Mutating a nanobody against a carboxymuconolactone decarboxylase family protein

The nanobody covers one face of a helix near the target's N-terminus, where charged side chains lie beside alanines and a valine, and extends onto a nearby charged loop. The target is a carboxymuconolactone decarboxylase family protein from a Chloroflexota bacterium. All structures and binding changes here are computed predictions, not observations.

Target sequence: MTLHQAEESKARGRAVRKAISGSEGSRSTGNAAGLDMVPGLEEFVIGFNFGEIWSRERIDLKTRCMIVLGMMTALGRTPQVGAYTRYALHLGITPEEIAEVFMQAIPYAGLPAAFNAMQAGSDVFKEQGVTVNMEA

Starting nanobody: QVQLQESGGGLVQAGGSLRLSCKASGITSRDHTMTWYRQAPGKERELVALITSRGLTDTVDSVKGRFTISRDNVQNTVYLEMNNLKPEDTAVYYCNAYILDTRVRYWGQGTQVTVSS

Co-folded model of the target and the binder:
């Protein structure tokens, strides 16, 4: 990898990150302590996760976000469930669609993982002033 | 064959504006990135602005708010709008295409931008 390839991956990652999280440039999740602890780690995450993986266009950003949300649910990573719920809302994924991601985890990851994810998602919905209406 | 042709460079007074164009042909990959780089005399080539095939953009801090990258997919052309130009923006500006699937990179010949104080 040449020097300008690394810079390009980071630039691409920032462009994708802005689309996912908005112009505030907010830190992505509850991982701020780790990113602060290790110099260069945040730039690596931007360049690799977002610049090389999220940037791939065969599936769109909404689809990628829902895949990540499902994985974080299944693995019990509730801080990340919260973060990716916020990203999902920013990308225009509805609260009802987010709830369906949590529902989909029940047969494959179990009710406790799904309930923990639902709690994390509900906390985000309350913070954002968003209601879920599965009857609509 | 991917080919890139830059145009729009020239001499401009500080505070002035230029628009660079990069006409691209032969790009068939869905996943590609178009980038403007610049190289001042005696310095390393540096990234200035990037636009993805989806139209997502990034610009480096030193030109943020002054330079805007955009693309016209009908014309297969990428633009760099440069406003409030400063003498330190003087460089040869290069268009670059990076094809993510093959990791192949293509460069244009470059266009000179000179900003007089």
């Amino acid at each position: 990898m040449t020097l300008h390839q690394a810079e390009e991956s980071k630039a691409r990652g920032r462009a994708v990150r802005k689309a996912i999280s908005g112009s505030e440039g907010s830190r992505s999740t509850g991982n701020a302590a780790g990113l602060d602890m290790v110099p260069g780690l945040e730039e690596f995450v931007i360049g690799f996760n977002f610049g090389e993986i999220w940037s791939r266009e065969r599936i769109d950003l909404k689809t990628r976000c829902m895949i990540v949300l499902g994985m974080m649910t299944a693995l019990g990573r509730t801080p990340q469930v919260g973060a990716y719920t916020r990203y999902a809302l920013h990308l225009g994924i509805t609260p009802e669609e987010i709830a369906e991601v949590f529902m989909q985890a029940i047969p494959y990851a179990g009710l406790p993982a799904a309930f923990n994810a639902m709690q994390a998602g509900s906390d985000v919905f309350k913070e954002q002033g968003v209601t879920v209406n599965m009857e609509a | 064959q991917v080919q890139l042709q830059e145009s729009g460079g020239g001499l401009v007074q500080a505070g002035g504006s230029l628009r660079l164009s990069c006409k691209a042909s032969g790009i068939t990959s869905r996943d590609h990135t178009m980038t403007w780089y610049r190289q001042a005399p005696g310095k390393e080539r540096e990234l200035v602005a990037l636009i993805t095939s989806r139209g997502l953009t990034d610009t480096v801090d030193s030109v943020k708010g002054r330079f805007t990258i955009s693309r016209d997919n009908v014309q297969n052309t990428v633009y760099l709008e440069m406003n409030n130009l400063k003498p330190e923006d003087t460089a040869v500006y290069y268009c670059n295409a990076y094809i993510l699937d093959t990791r192949v990179r293509y460069w244009g010949q470059g266009t000179q931008v000179t900003v007089s104080s």

Numbering runs sequentially along each chain, without an antibody scheme. Mutations are always in the binder, and each step is compared with the working design, the best so far.

Step 1. Q: In CDR2, Leu56 rests on the target's Ala15, Val16 and Ala19, while Tyr98 in CDR3 grazes its Glu8 and Arg12. Is mutating leucine 56 to isoleucine and tyrosine 98 to leucine predicted to gain or lose affinity? A: Likely to lose a great deal, so neither is kept. No reliable bound structure emerges, leaving no contacts to explain the loss or assign it to either mutation.

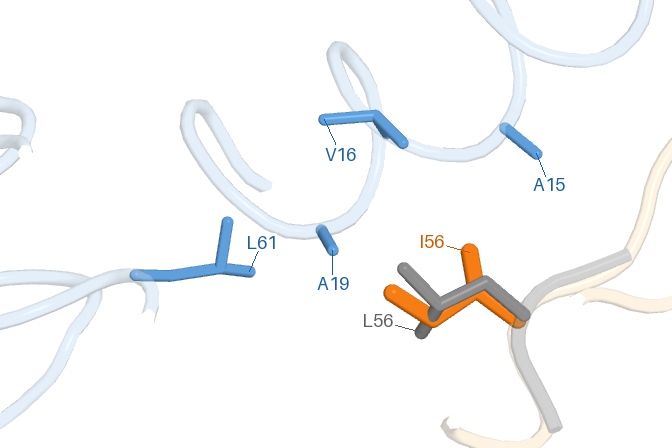
Leucine 56 to isoleucine near the target's Ala15, Val16 and Ala19, with the old side chain gray, the new one orange and target residues blue. Only one of the repeated predictions is pictured each time, with dashes for its possible hydrogen bonds; some don't hold up in repeat predictions, and the text doesn't count them.

Step 2. Q: Thr57 in CDR2 only brushes the target's Ala15. Hypothetically, would threonine 57 to isoleucine make binding worse or better? A: Neither, by prediction, and threonine stays. Isoleucine makes the same glancing contact, so its greater hydrophobicity probably finds little use.

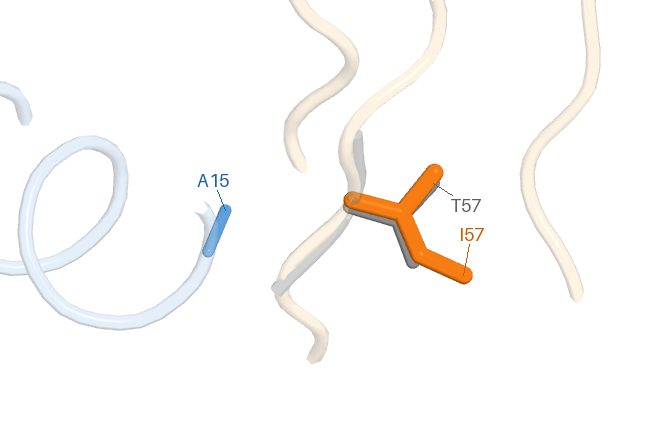
Threonine 57 to isoleucine beside the target's Ala15.

Step 3. Q: In CDR2, Arg54 forms a salt bridge with the target's Glu57 and a hydrogen bond to its Arg56 backbone. Asp58 lies against the target's Ala11 and pairs with its Arg14. If we mutate arginine 54 to asparagine and aspartate 58 to asparagine, do we lose affinity? A: No, we are predicted to gain it, and both enter the working design. Asn54 still touches Glu57 and retains a backbone hydrogen bond to it, while Asn58 adds a hydrogen bond to the target's Glu24. Both salt bridges go, suggesting that neutral polar groups suffice here, though the credit cannot be divided.

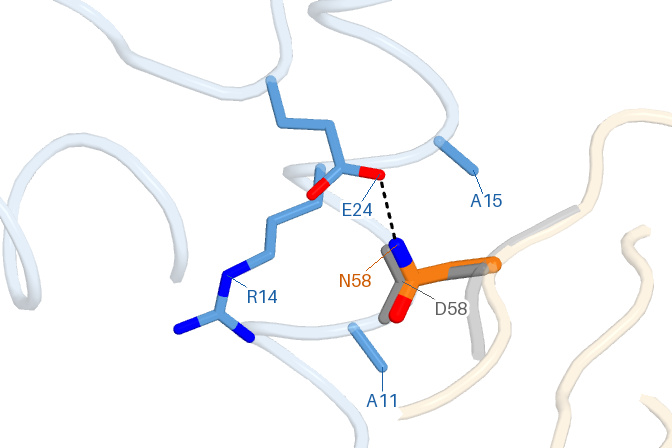
Aspartate 58 to asparagine among the target's Ala11, Arg14, Ala15 and Glu24.

Step 4. Q: Leu56 covers the target's Ala15, Val16 and Ala19. With leucine 56 to serine, does the binder become less sticky? A: Yes, far less sticky in the model, so leucine stays. Serine reaches only Ala15. A small polar side chain probably leaves too much of this hydrophobic patch uncovered.

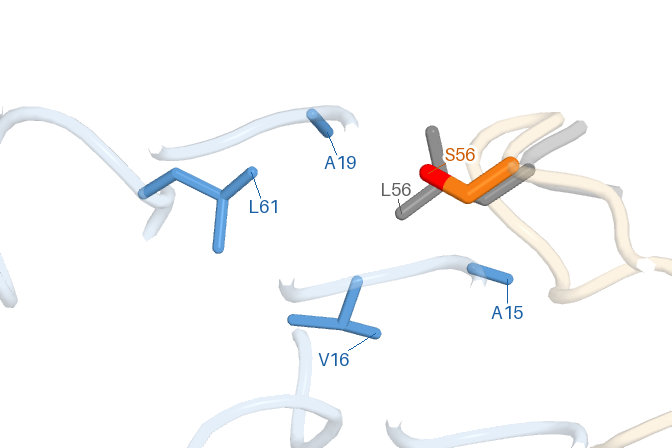
Leucine 56 to serine near the target's Ala15, Val16 and Ala19.

Step 5. Q: Ser53 in CDR2 hydrogen-bonds to the target's Glu57, and Tyr98 now does so to its Gln5. Is mutating serine 53 to glycine and tyrosine 98 to histidine likely to raise or lower the predicted affinity? A: It is predicted to raise it, and both are carried forward. Gly53 bonds to Glu57 through its backbone. His98 sits against the target's Glu8 and hydrogen-bonds to it, as the binder's Tyr37 lets go of that acid. Glycine may let the loop settle closer, and histidine can donate a bond to a carboxylate, but neither mutation is tested alone.

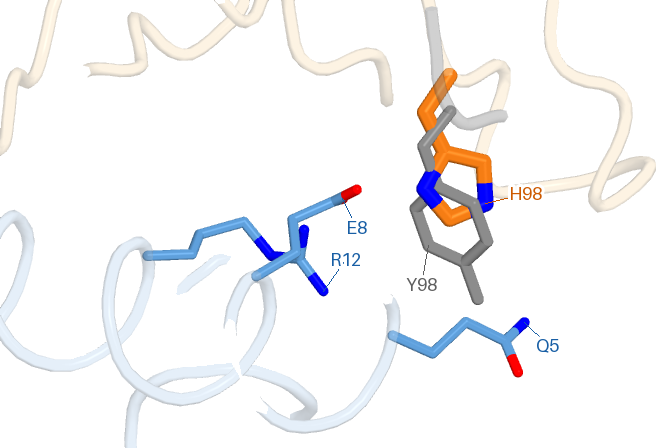
Tyrosine 98 to histidine near the target's Gln5, Glu8 and Arg12.

Step 6. Q: Arg30 in CDR1 sits near another positive charge, the target's Arg58. Would threonine in its place, arginine 30 to threonine, make binding worse or better? A: Predicted binding is about the same, and arginine stays. Threonine removes the like-charge pairing and only skims the target's Glu57, so any repulsion was probably mild.

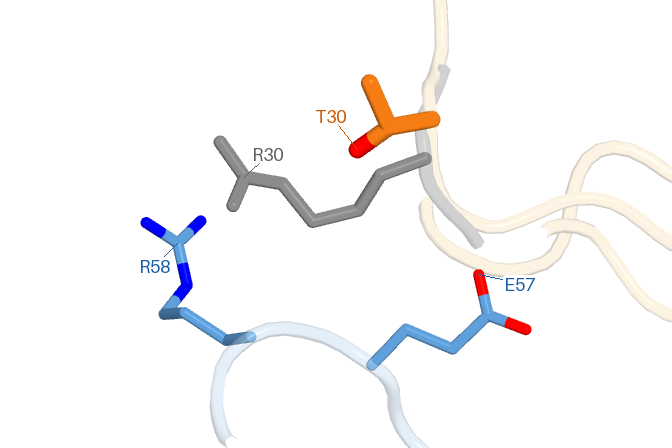
Arginine 30 to threonine near the target's Glu57 and Arg58.

Step 7. Q: Leu100 in CDR3 leans on the target's Arg12. If we mutate leucine 100 to arginine, do we lose affinity? A: No, the model has us gaining it, and Arg100 joins the working design. It still lies against Arg12 and adds hydrogen bonds to the target's Ser55 and Glu52 backbone. Reaching these partners with a long hydrogen-bond donor apparently outweighs having two positive charges close together.

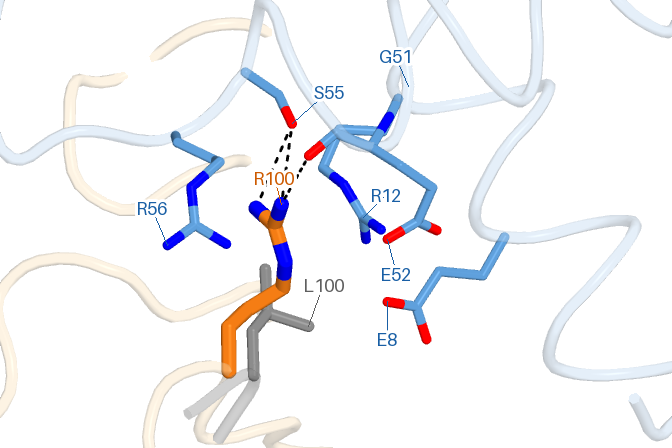
Leucine 100 to arginine near the target's Arg12, Glu52 and Ser55.

Step 8. Q: Leu50 in CDR2 contacts the target's Glu8, Ala11 and Arg12, and Leu56 covers its Ala15, Val16 and Ala19. With leucine 50 to alanine and leucine 56 to methionine, does the binder become less sticky? A: Yes, predicted binding falls sharply, and both are dropped. Met56 still meets all three partners, whereas Ala50 hardly reaches Ala11. Lost packing at position 50 is the more visible explanation, although methionine may contribute.

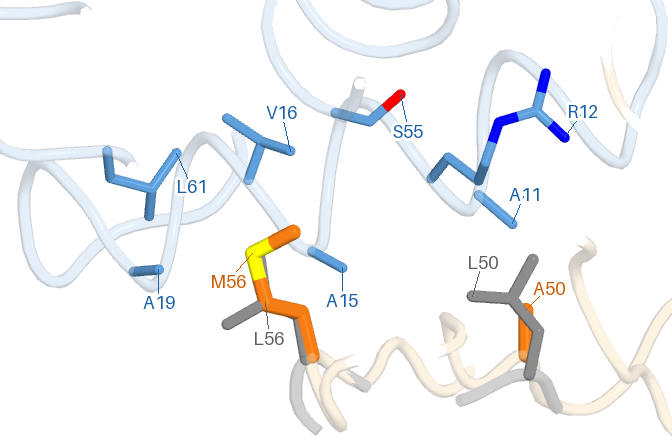
Leucine 50 to alanine and leucine 56 to methionine near the target's Ala11, Arg12, Ala15, Val16 and Ala19.

Step 9. Q: In CDR1, Arg30 now touches the target's Glu57, while Thr33 contacts its Glu8 and hydrogen-bonds to its Arg12. Is mutating arginine 30 to asparagine and threonine 33 to isoleucine expected to gain or lose affinity? A: Likely to lose much of it, and neither is kept. Asn30 has no lasting contact, and Ile33 touches Arg12 without the hydrogen bond. Since position 30 tolerates threonine, suspicion leans toward the missing hydroxyl at 33.

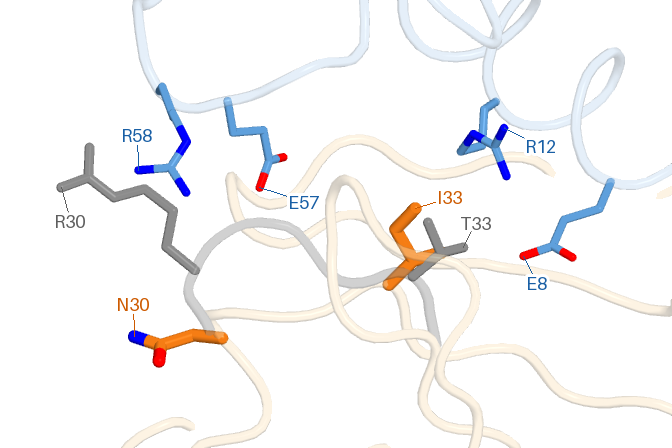
Arginine 30 to asparagine and threonine 33 to isoleucine near the target's Glu8, Arg12, Glu57 and Arg58.

Step 10. Q: Thr33 hydrogen-bonds to the target's Arg12, and His98 to its Glu8. Hypothetically, would threonine 33 to isoleucine with histidine 98 to tyrosine make binding worse or better? A: Much worse, by prediction, so the working design stands. Ile33 lies against both charged residues but cannot hydrogen-bond through its side chain, and Tyr98 only grazes them. Both Ile33 variants fare poorly, suggesting a preference for a polar group here, though each carries a second mutation.

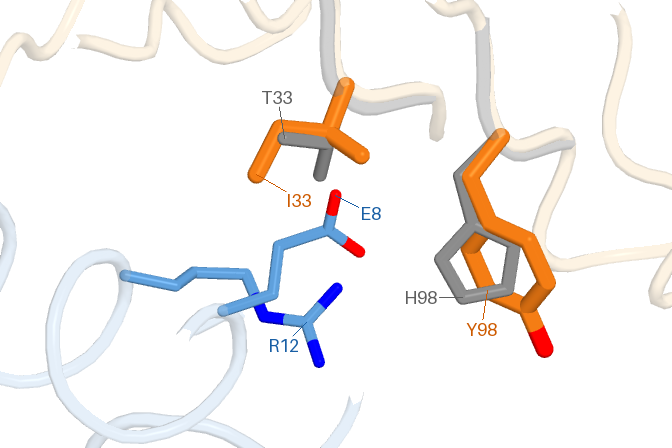
Threonine 33 to isoleucine and histidine 98 to tyrosine beside the target's Glu8 and Arg12.

Step 11. Q: Asp31 in CDR1 touches the target's Glu57 despite their shared charge. Asn58 rests on the target's Ala11 and Ala15 and bonds to its Glu24. If we mutate aspartate 31 to asparagine and asparagine 58 to aspartate, do we lose affinity? A: Yes, computed affinity falls steeply, and both are discarded. Asn31 loses steady contact, Asp58 trades Glu24 for a salt bridge with the target's Arg14, and Thr33 loses its bond to Arg12. The charge pairings look better, but perhaps at the expense of fit.

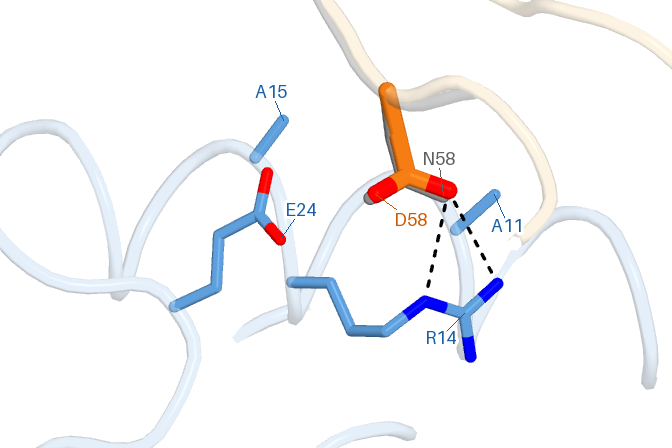
Asparagine 58 to aspartate among the target's Ala11, Arg14, Ala15 and Glu24.

Step 12. Q: Leu56 spans the target's Ala15, Val16 and Ala19, while Arg100 touches its Arg12 and bonds to its Ser55 and Glu52 backbone. With leucine 56 to proline and arginine 100 to glutamine, does the binder become less sticky? A: Yes, it is expected to be far less sticky, and neither is kept. Gln100 hydrogen-bonds to Arg12, Ser55 and the backbone of the target's Gly51 and Glu52. Pro56 loses Val16 and may distort CDR2, making it the likelier cause, though glutamine is not cleared.

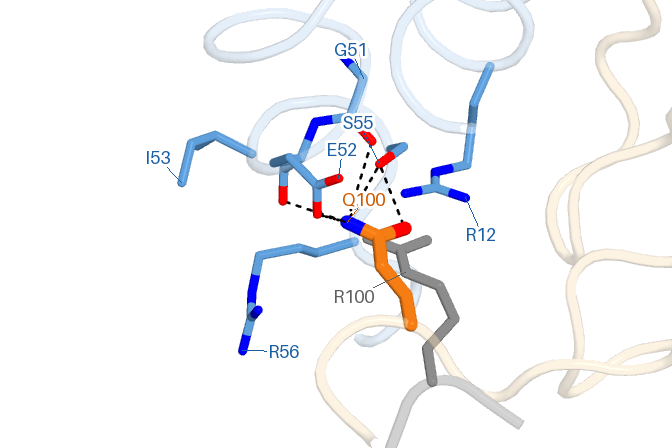
Arginine 100 to glutamine near the target's Arg12, Gly51, Glu52 and Ser55.

Step 13. Q: Arg30 touches the target's Glu57, and Gly53 bonds to it through the backbone. Is mutating arginine 30 to lysine and glycine 53 to alanine predicted to gain or lose affinity? A: A large loss is likely, so both are set aside. Lys30 finds no steady partner, and Ala53 loses the bond, barely meeting Glu57. A methyl group may disturb the loop without offering the hydrogen bond that serine once did, but the two effects are not separated.

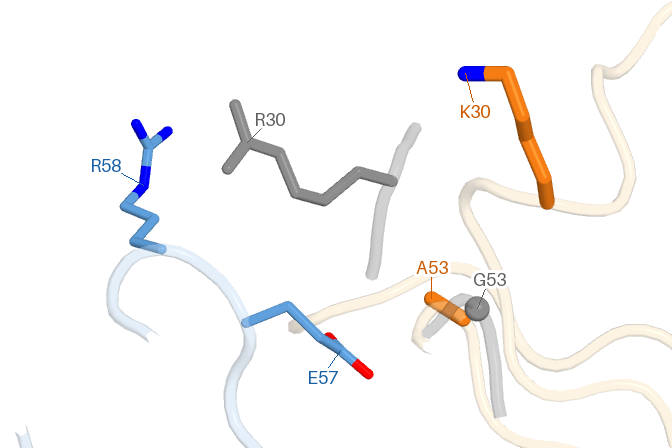
Arginine 30 to lysine and glycine 53 to alanine near the target's Glu57 and Arg58.

Step 14. Q: Arg100 lies against the target's positive Arg12 and bonds to its Ser55 and Glu52 backbone. Would arginine 100 to aspartate make binding worse or better? A: Far worse in the model, so arginine stays. Asp100 makes no lasting contact, even with the oppositely charged Arg12, and Thr33 loses its bond to that residue. Aspartate is probably too short, and it cannot donate a hydrogen bond to a backbone carbonyl.

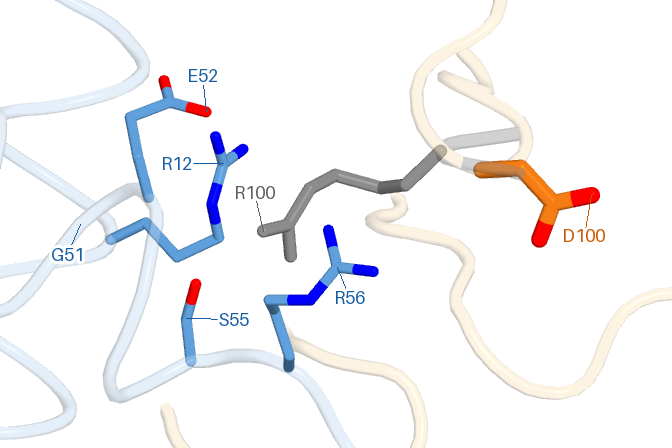
Arginine 100 to aspartate near the target's Arg12, Glu52 and Ser55.

Step 15. Q: Leu50 sits on the target's Glu8, Ala11 and Arg12, and Arg105 in CDR3 forms a salt bridge with that Glu8. If we mutate leucine 50 to tyrosine and arginine 105 to leucine, do we lose affinity? A: Yes, heavily by prediction, and neither is kept. Tyrosine may crowd the helix, and leucine cannot form the salt bridge, but with no dependable bound structure these remain guesses.

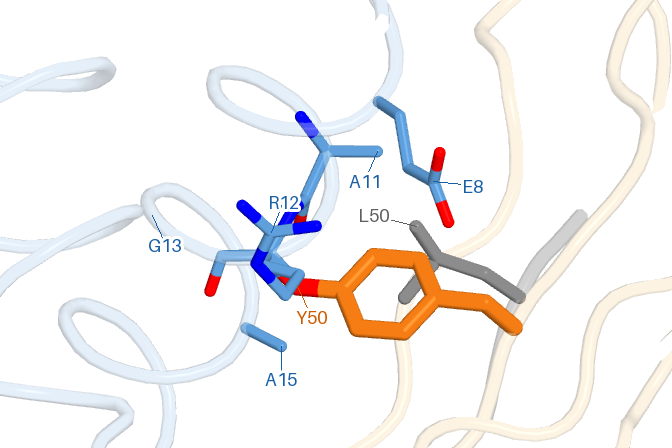
Leucine 50 to tyrosine near the target's Glu8, Ala11 and Arg12.

The best design overall is the one from step 7, predicted to bind far better than the start and with a confidently modelled interface. It carries serine 53 to glycine, arginine 54 to asparagine, aspartate 58 to asparagine, tyrosine 98 to histidine and leucine 100 to arginine.

Final nanobody: QVQLQESGGGLVQAGGSLRLSCKASGITSRDHTMTWYRQAPGKERELVALITGNGLTNTVDSVKGRFTISRDNVQNTVYLEMNNLKPEDTAVYYCNAHIRDTRVRYWGQGTQVTVSS

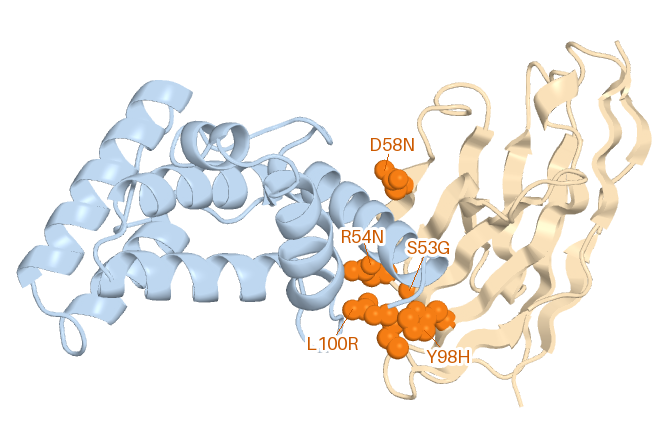
The whole final complex, with the target pale blue, the binder pale orange and side chains that differ from the start as orange spheres.

What does this target want from a binder? The predictions favor medium-sized hydrophobic side chains along its helix: Leu56 over the target's Ala15, Val16 and Ala19, and Leu50 over its Ala11 and Arg12. Around the target's Glu8 and Arg12 they favor polar partners, namely the binder's Thr33, His98 and Arg105. Position 100 does best with arginine, a long donor that reaches the target's Ser55 and Glu52 backbone. In CDR2, the favored design holds the target's Glu57 through the backbone of Gly53 and Asn54, and its Glu24 through neutral Asn58. Binder positions 30 and 57 each tolerate a substitution without predicted gain.

The clearest things to avoid are serine at 56 and aspartate at 100, each tested alone. Evidence from paired mutations also cautions against other replacements at 56, a much smaller or larger residue at 50, isoleucine at 33 and alanine at 53. Throughout, the predictions favor close packing and reachable hydrogen bonds over matching charges alone.